# Designing a minibinder against a putative nucleic-acid-binding protein from Hoeflea

The binder covered a largely helical surface of a putative nucleic-acid-binding protein from Hoeflea, where hydrophobic side chains lay among charged ones and short loops.

Target sequence: MKRLAVDTNNLVRLLVRDDSTQWDTARALFEANHVVLVLSVLLETEWVLRSRFDYGRETISSLFDALARTEMVELHEPERTERVLAAYRAGMDFADAVHVSGVRAGESFATFDKDLARRAGSHFKTVSVELAS

Starting binder, 90 residues: HRRRRRRRRRRRRRRRALLVVLLILAAVAANGRPPSFDDLIFIAEILHPANGHNADHGDSSTYEKAEKRVARIAKDEAEKARRVARKFRR

Modelled complex:
């Protein structure tokens, strides 16, 4: 079975089902392939669901948790993505979690945002986070 | 008053939808398998904001579908257990 990465539009059509023809196409792609989810696609998908379709945090978190566990669906960076999902579930902004999750050993993350610094320190304990002044 | 009651109804419906999803995931886990693609599609349908809106009209169709799906998963688990027991009867 082919390994297929899908874009944001395919994922949104599948999850929201706001267009029956495009939903059928997206469903067919997911049924016929081993689908790979790239973290940047999840980042954009979260924004679309929240901004365009008025989904709440708890709903998006549950959808992404179910999606991540679904047979024949694979996270491209599974450990990184699971840390992002855990931080998001606990209240961290999704984009912030994605940014901090990309920081490597020996690197530091600087931010002007006190809330981000506090939450990153709680959810990404191996990352050195510095409040910029 | 009317906006406050609408918000309370929306929160109750969302909480019920999240509980239904938890039940589905628990039933799937008890069956020893990951959620199927069909489970995902059903979960997405339950969690759609528009489905929460229909709960004011006594929309039991969504919850009836959820009960049937949980029951079917439980039935599959019972059949799996009977097959395993037959193998060890020797």

Nothing was measured in the lab: every structure and outcome here was computed.

The binder's second helix rested on target Leu14, Leu15, Trp23, Phe30, Leu63, Ala66 and Leu67. The loop before it ran along target Arg69 and Glu71, and the first helix touched target Glu58. Each step made replacements in the binder and was compared with the reference, the best design up to that point.

## L18M/P49I

Following L18M/P49I, the complex showed impaired predicted binding, and the starting design remained the reference. In the first helix, Met18 kept leucine's contact with target Glu58 and added Ser62. In the third, Pro49 had rested against target Tyr55, whereas Ile49 found no steady partner. Losing proline's rigid ring may have outweighed methionine's extra reach.

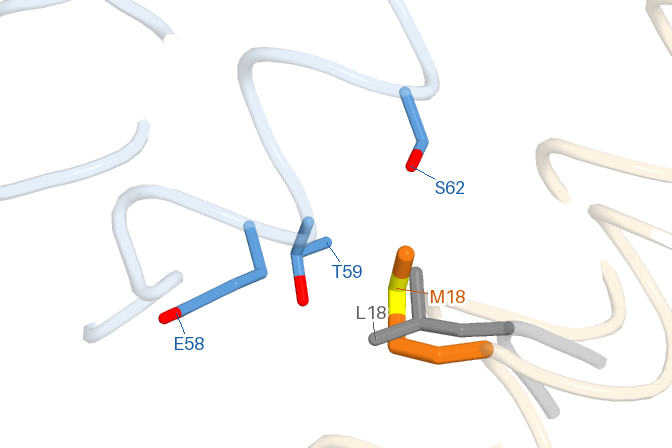
L18M near target Glu58, Thr59 and Ser62, with the old side chain gray, the new one orange and target residues blue. Each close-up shows one of several predicted models, with close polar atoms joined by dashes; the text follows the consensus of the predictions, so the two can differ.

## P35L/N51S

Carrying P35L/N51S, the binder was predicted to bind more strongly and became the reference. Loop residue Pro35 had touched target Arg69 and made a backbone hydrogen bond with Glu71. Leu35 kept both, reached Ala66 and added a backbone bond to Arg69, plausibly because leucine has the amide hydrogen that proline lacks. Position 51, in the third helix, had no steady contact either way, although its contribution was not separated.

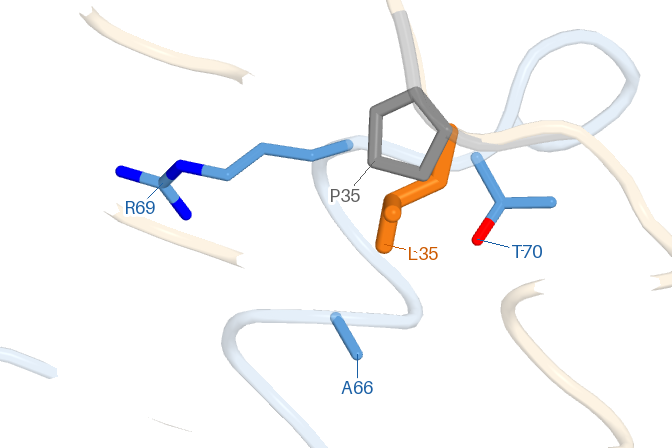
P35L with target Ala66, Arg69 and Thr70.

## V28S/A29K

V28S/A29K against the reference gave the variant the advantage in predicted binding, and both replacements were kept. Neither first-helix position had held a steady contact. Now Ser28 grazed target Arg69 and Lys29 lay against it, while binder Leu25 gained target Asp65. The added packing may have outweighed the repulsion between lysine and arginine.

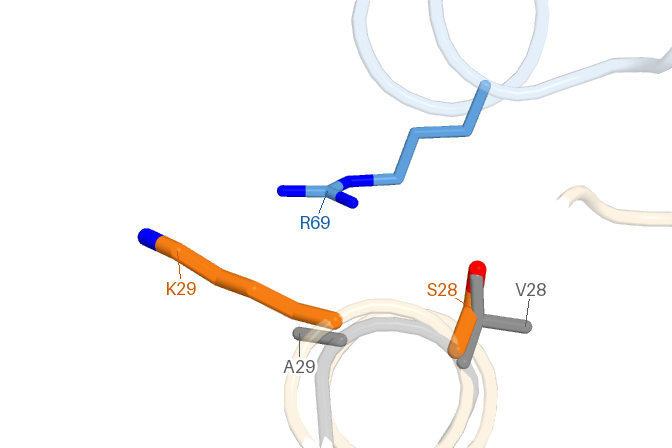
V28S and A29K beside target Arg69.

## L25V/F37L

Following L25V/F37L, predicted binding was essentially unchanged, so the reference stayed. The shorter Val25, in the first helix, kept target Ala66 but lost Asp65. In the second helix, Leu37 held phenylalanine's contacts with target Phe30 and Glu31, gave up Leu14 and Arg27, and gained Met72. A new salt bridge from binder Asp38 to target Arg27 may have offset the losses.

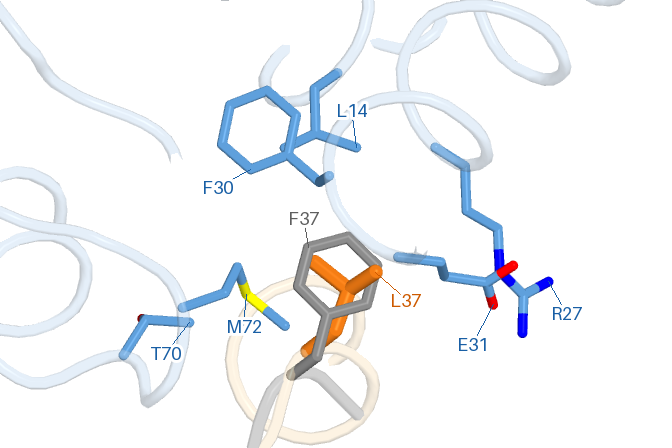
F37L among target Leu14, Arg27, Phe30, Glu31, Thr70 and Met72.

## D38E/H48G

Carrying D38E/H48G, the binder was predicted to be about as strong as the reference, which was retained. Glu38, in the second helix, remained near the like charge of target Glu31. Loop residue His48 had touched target Val16 and hydrogen-bonded to its backbone, whereas Gly48 only brushed Tyr55. The tie suggested that this bond was dispensable.

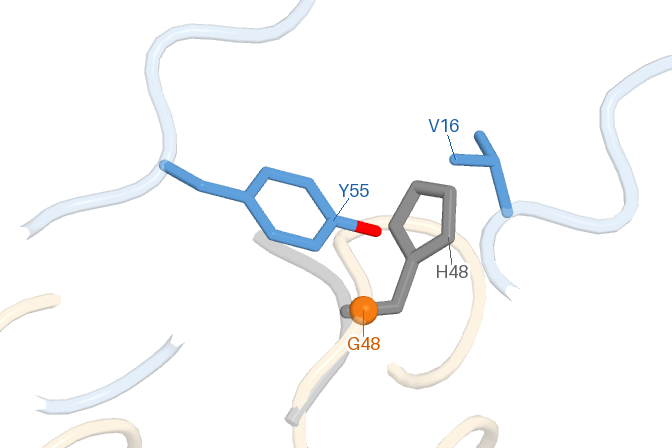
H48G with target Val16 and Tyr55.

## L25Q/D38E

L25Q/D38E against the reference left the advantage in predicted binding with the reference. Leu25 had lain on target Asp65 and Ala66, but polar Gln25 had no steady partner, and Glu38 no longer sat near target Glu31. Binder Leu18 and Pro34 also lost their contacts. Since D38E had been part of a tie, removing the hydrophobic side chain at 25 seemed the likelier cause.

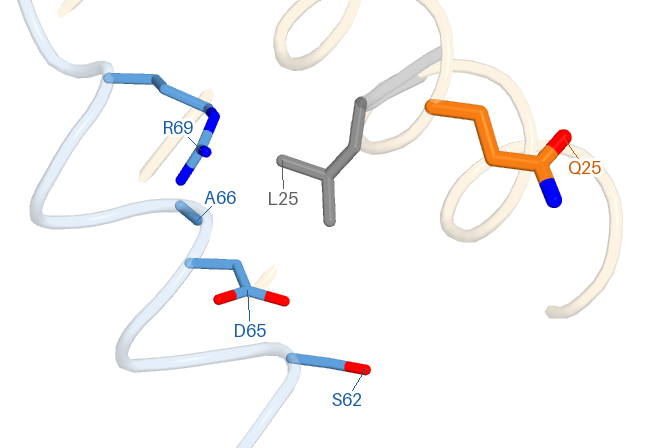
L25Q near target Ser62, Asp65, Ala66 and Arg69.

## L18F/L35Y

Following L18F/L35Y, predicted binding was severely impaired, and the variant was dropped. Leu18 had touched target Glu58, and Leu35 had fastened the loop to Ala66, Arg69 and Glu71. With aromatic rings at both positions, the binder could not be placed reliably, leaving no contacts to explain the loss.

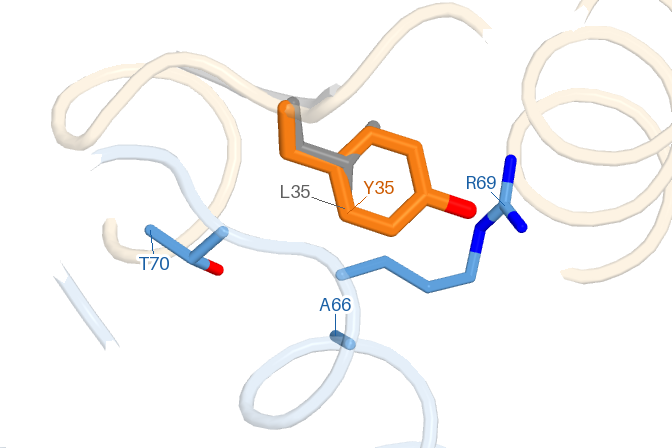
L35Y with target Ala66, Arg69 and Thr70.

## L18K/L40Y

Carrying L18K/L40Y, the binder was predicted to be far weaker, and the reference stood. Lys18 left target Glu58, despite their opposite charges, and only grazed Thr59. Tyr40, in the second helix, kept leucine's partners, target Ala66, Leu67 and Thr70. However, binder Ile41 and Ala44 lost target Leu14 and Leu15, respectively, so the larger ring may have propped the helix away from that hydrophobic patch.

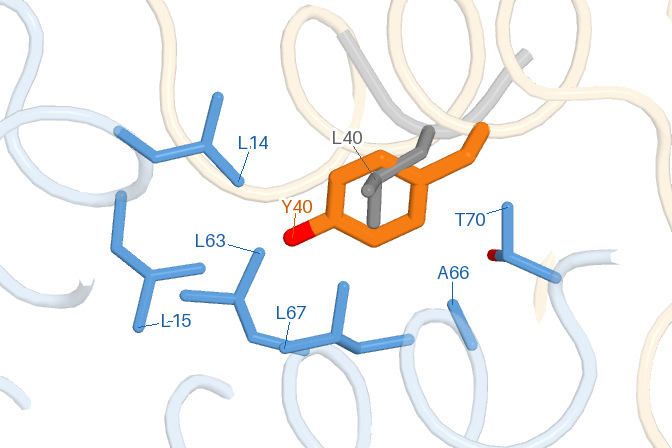
L40Y among target Leu14, Leu15, Leu63, Ala66, Leu67 and Thr70.

## L25I/L35I

L25I/L35I against the reference favored the variant in predicted binding, making it the new reference. Both isoleucines kept the leucines' partners: target Asp65 and Ala66 for position 25, and Ala66, Arg69 and Glu71 for 35. Binder Phe37 gained target Met72 and a backbone hydrogen bond to Glu71, while binder Asp38 no longer sat close to target Glu31. Branching nearer the backbone may have seated the loop and second helix better.

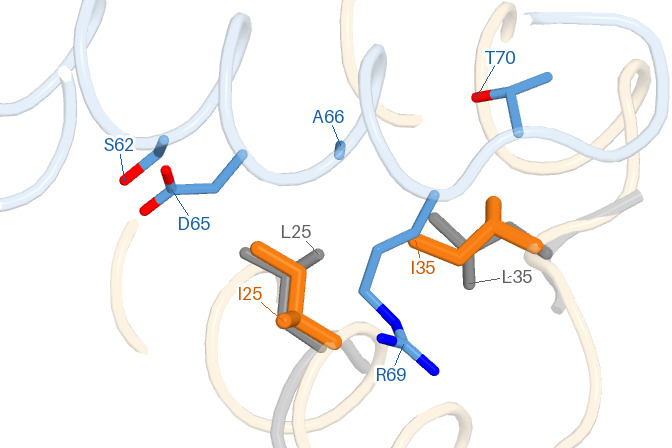
L25I and L35I with target Ser62, Asp65, Ala66, Arg69 and Thr70.

## L22H/A44I

Following L22H/A44I, predicted binding stayed about level, and neither replacement was kept. In the first helix, His22 hydrogen-bonded to target Ser62, where leucine had made no steady contact. In the second, Ile44 added target Leu14 to alanine's contact with Leu15. Binder Phe37 and Ile41 both lost Leu14, so the extra bulk apparently just redistributed the packing.

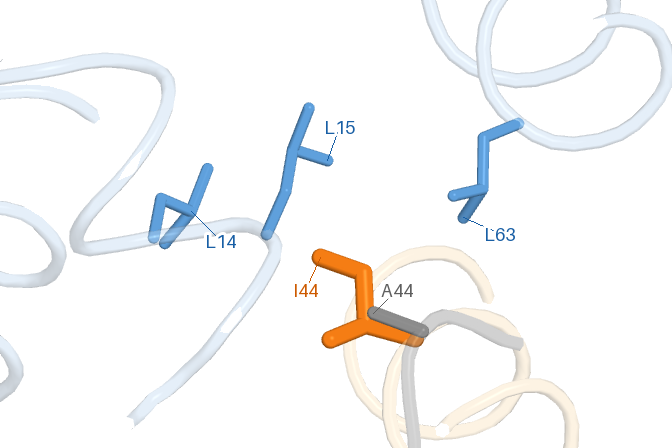
A44I with target Leu14, Leu15 and Leu63.

## R33V/P34Y

Carrying R33V/P34Y, the binder was expected to bind more weakly, and the reference held. In the loop, Val33 made a backbone hydrogen bond to target Arg69, which Arg33 had only grazed. Tyr34 spread over target Arg69, Thr70 and Glu71, where proline had touched Glu71 alone. These gains did not explain the result, but binder Phe37 lost its bond to target Glu71 and binder Asp38 again neighbored target Glu31, hinting at a less favorable loop shape.

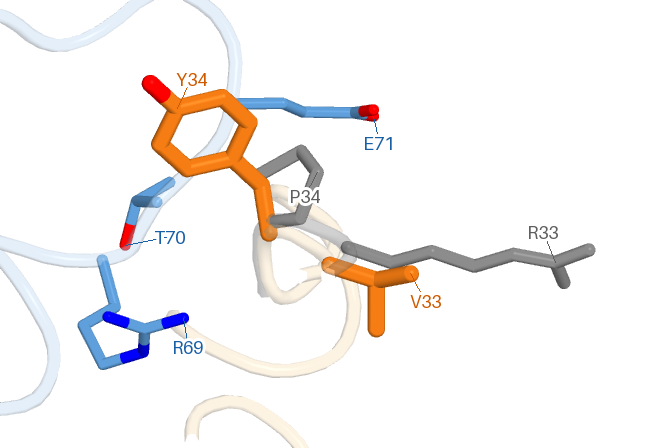
R33V and P34Y beside target Arg69, Thr70 and Glu71.

## I35Y/H48F

I35Y/H48F against the reference gave the reference a large advantage in predicted binding. Ile35 had sat on target Ala66 and Arg69, and His48 on Val16, but the variant had no trustworthy bound arrangement. Tyr35 was shared with the earlier variant that could not be placed, which cast suspicion on it without clearing Phe48.

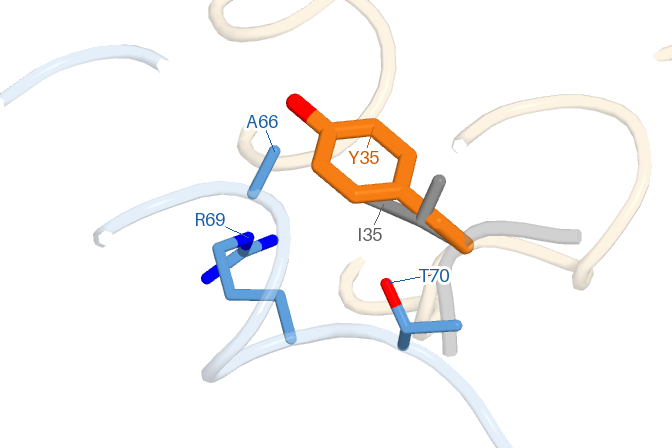
I35Y with target Ala66, Arg69 and Thr70.

## I35Y/I41F

Following I35Y/I41F, predicted binding fell sharply, and the variant was discarded. Ile41, in the second helix, had lain against target Leu14 and Trp23. Once more, no reliable complex emerged. Tyrosine was plausibly too bulky for the site beside target Ala66 and Arg69, though it was always accompanied by a new phenylalanine elsewhere.

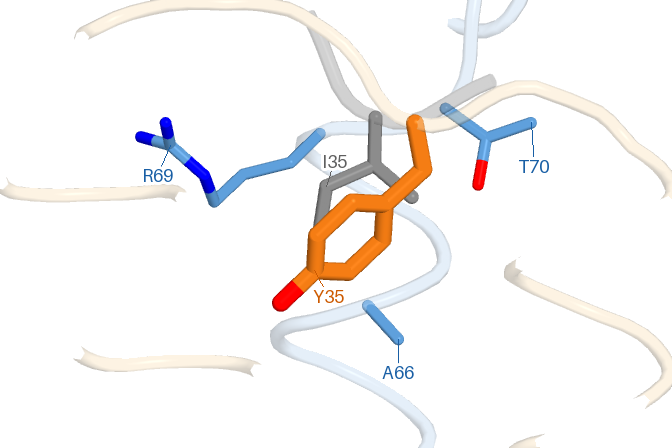
I35Y beside target Ala66, Arg69 and Thr70.

## I25L/F37G

Carrying I25L/F37G, the binder was predicted to be weaker, leaving the reference in place. Leu25 kept isoleucine's contacts with target Asp65 and Ala66. Phe37 had spanned target Leu14, Arg27, Phe30, Glu31 and Met72 and hydrogen-bonded to Glu71, while Gly37 merely skimmed Thr70. Emptying this site probably cost the most, and glycine also tends to destabilize helices.

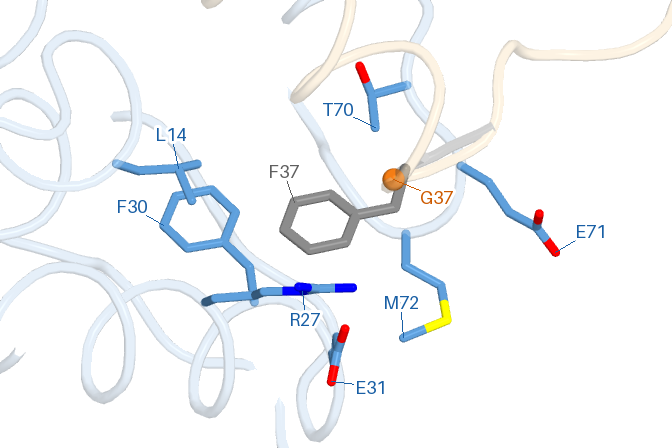
F37G among target Leu14, Arg27, Phe30, Glu31, Thr70, Glu71 and Met72.

## V21K/D38E

V21K/D38E against the reference came out strongly for the reference in predicted binding. Val21, in the first helix, had lightly touched target Ser62, and Asp38 had brushed target Arg27. Neither new side chain found a steady partner. Binder Leu18 and Ile25 lost their contacts too, suggesting that the long, charged lysine displaced the first helix.

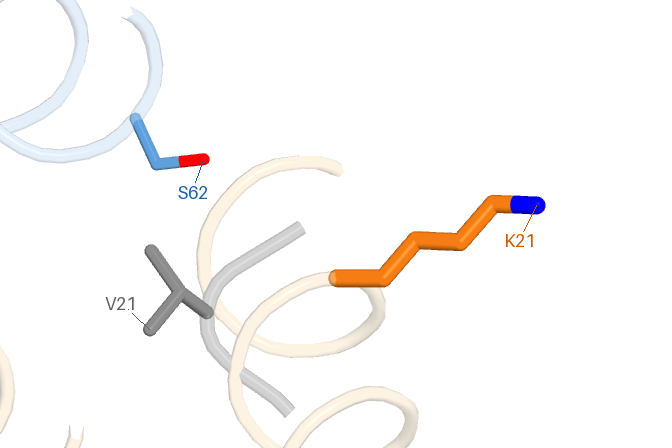
V21K near target Ser62.

## I41Y/L47Q

Following I41Y/L47Q, predicted binding was impaired, and the reference was kept. In the second helix, Tyr41 retained target Leu14 and Trp23, reached Arg27 and hydrogen-bonded to Glu31, while binder Phe37 lost target Leu14 and Arg27. Gln47 kept target Thr59 but traded leucine's contact with Leu63 for a hydrogen bond to Ser62. The polar gains apparently did not repay the lost hydrophobic packing.

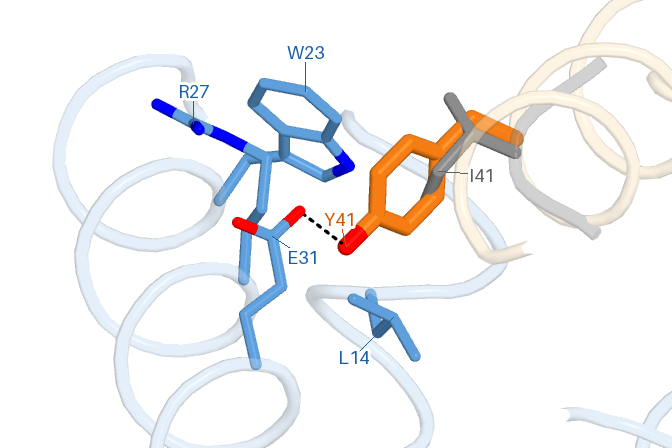
I41Y with target Leu14, Trp23, Arg27 and Glu31.

## The resulting design

The best design was the reference established by L25I/L35I. It differed from the start by L25I/V28S/A29K/P35I/N51S, had a confidently modelled interface and was predicted to bind far better.

Final sequence: HRRRRRRRRRRRRRRRALLVVLLIIAASKANGRPISFDDLIFIAEILHPASGHNADHGDSSTYEKAEKRVARIAKDEAEKARRVARKFRR

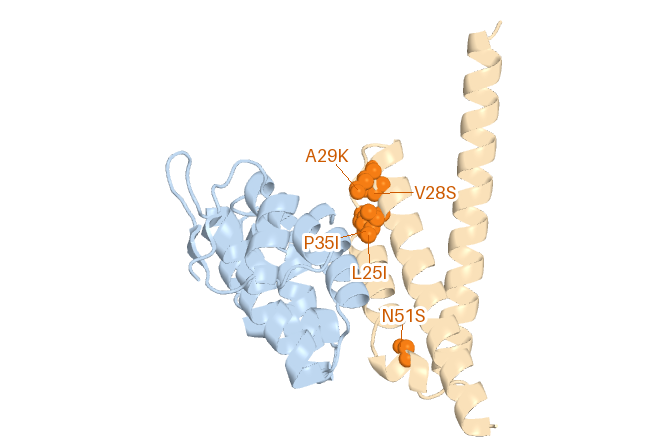
The whole final complex, with the target pale blue, the binder pale orange and side chains that differ from the start as orange spheres.

## What the target wanted

The predictions favored a hydrophobic face on the binder's second helix: Phe37 against target Phe30 and Met72, Leu40 on Ala66 and Leu67, Ile41 on Leu14 and Trp23, Ala44 on Leu15, and Leu47 on Leu63. Leucine at 37 and isoleucine at 44 appeared tolerable.

In the loop, they favored an aliphatic residue at 35, with its backbone bonded to target Arg69 and Glu71. In the first helix, the preferred combination had Ile25 over target Asp65 and Ala66, with Ser28 and Lys29 against Arg69. Binder Leu18 on target Glu58 and binder Pro49 on target Tyr55 held the far edge.

Replacements always came in pairs, so individual preferences remained inferences. The predictions argued most consistently against tyrosine at 35. They also disfavored designs with aromatic rings at 40 or 41, glycine at 37, lysine at 18 or 21, or glutamine at 25 or 47. Extra contacts tended not to help when they disturbed existing packing or backbone hydrogen bonds.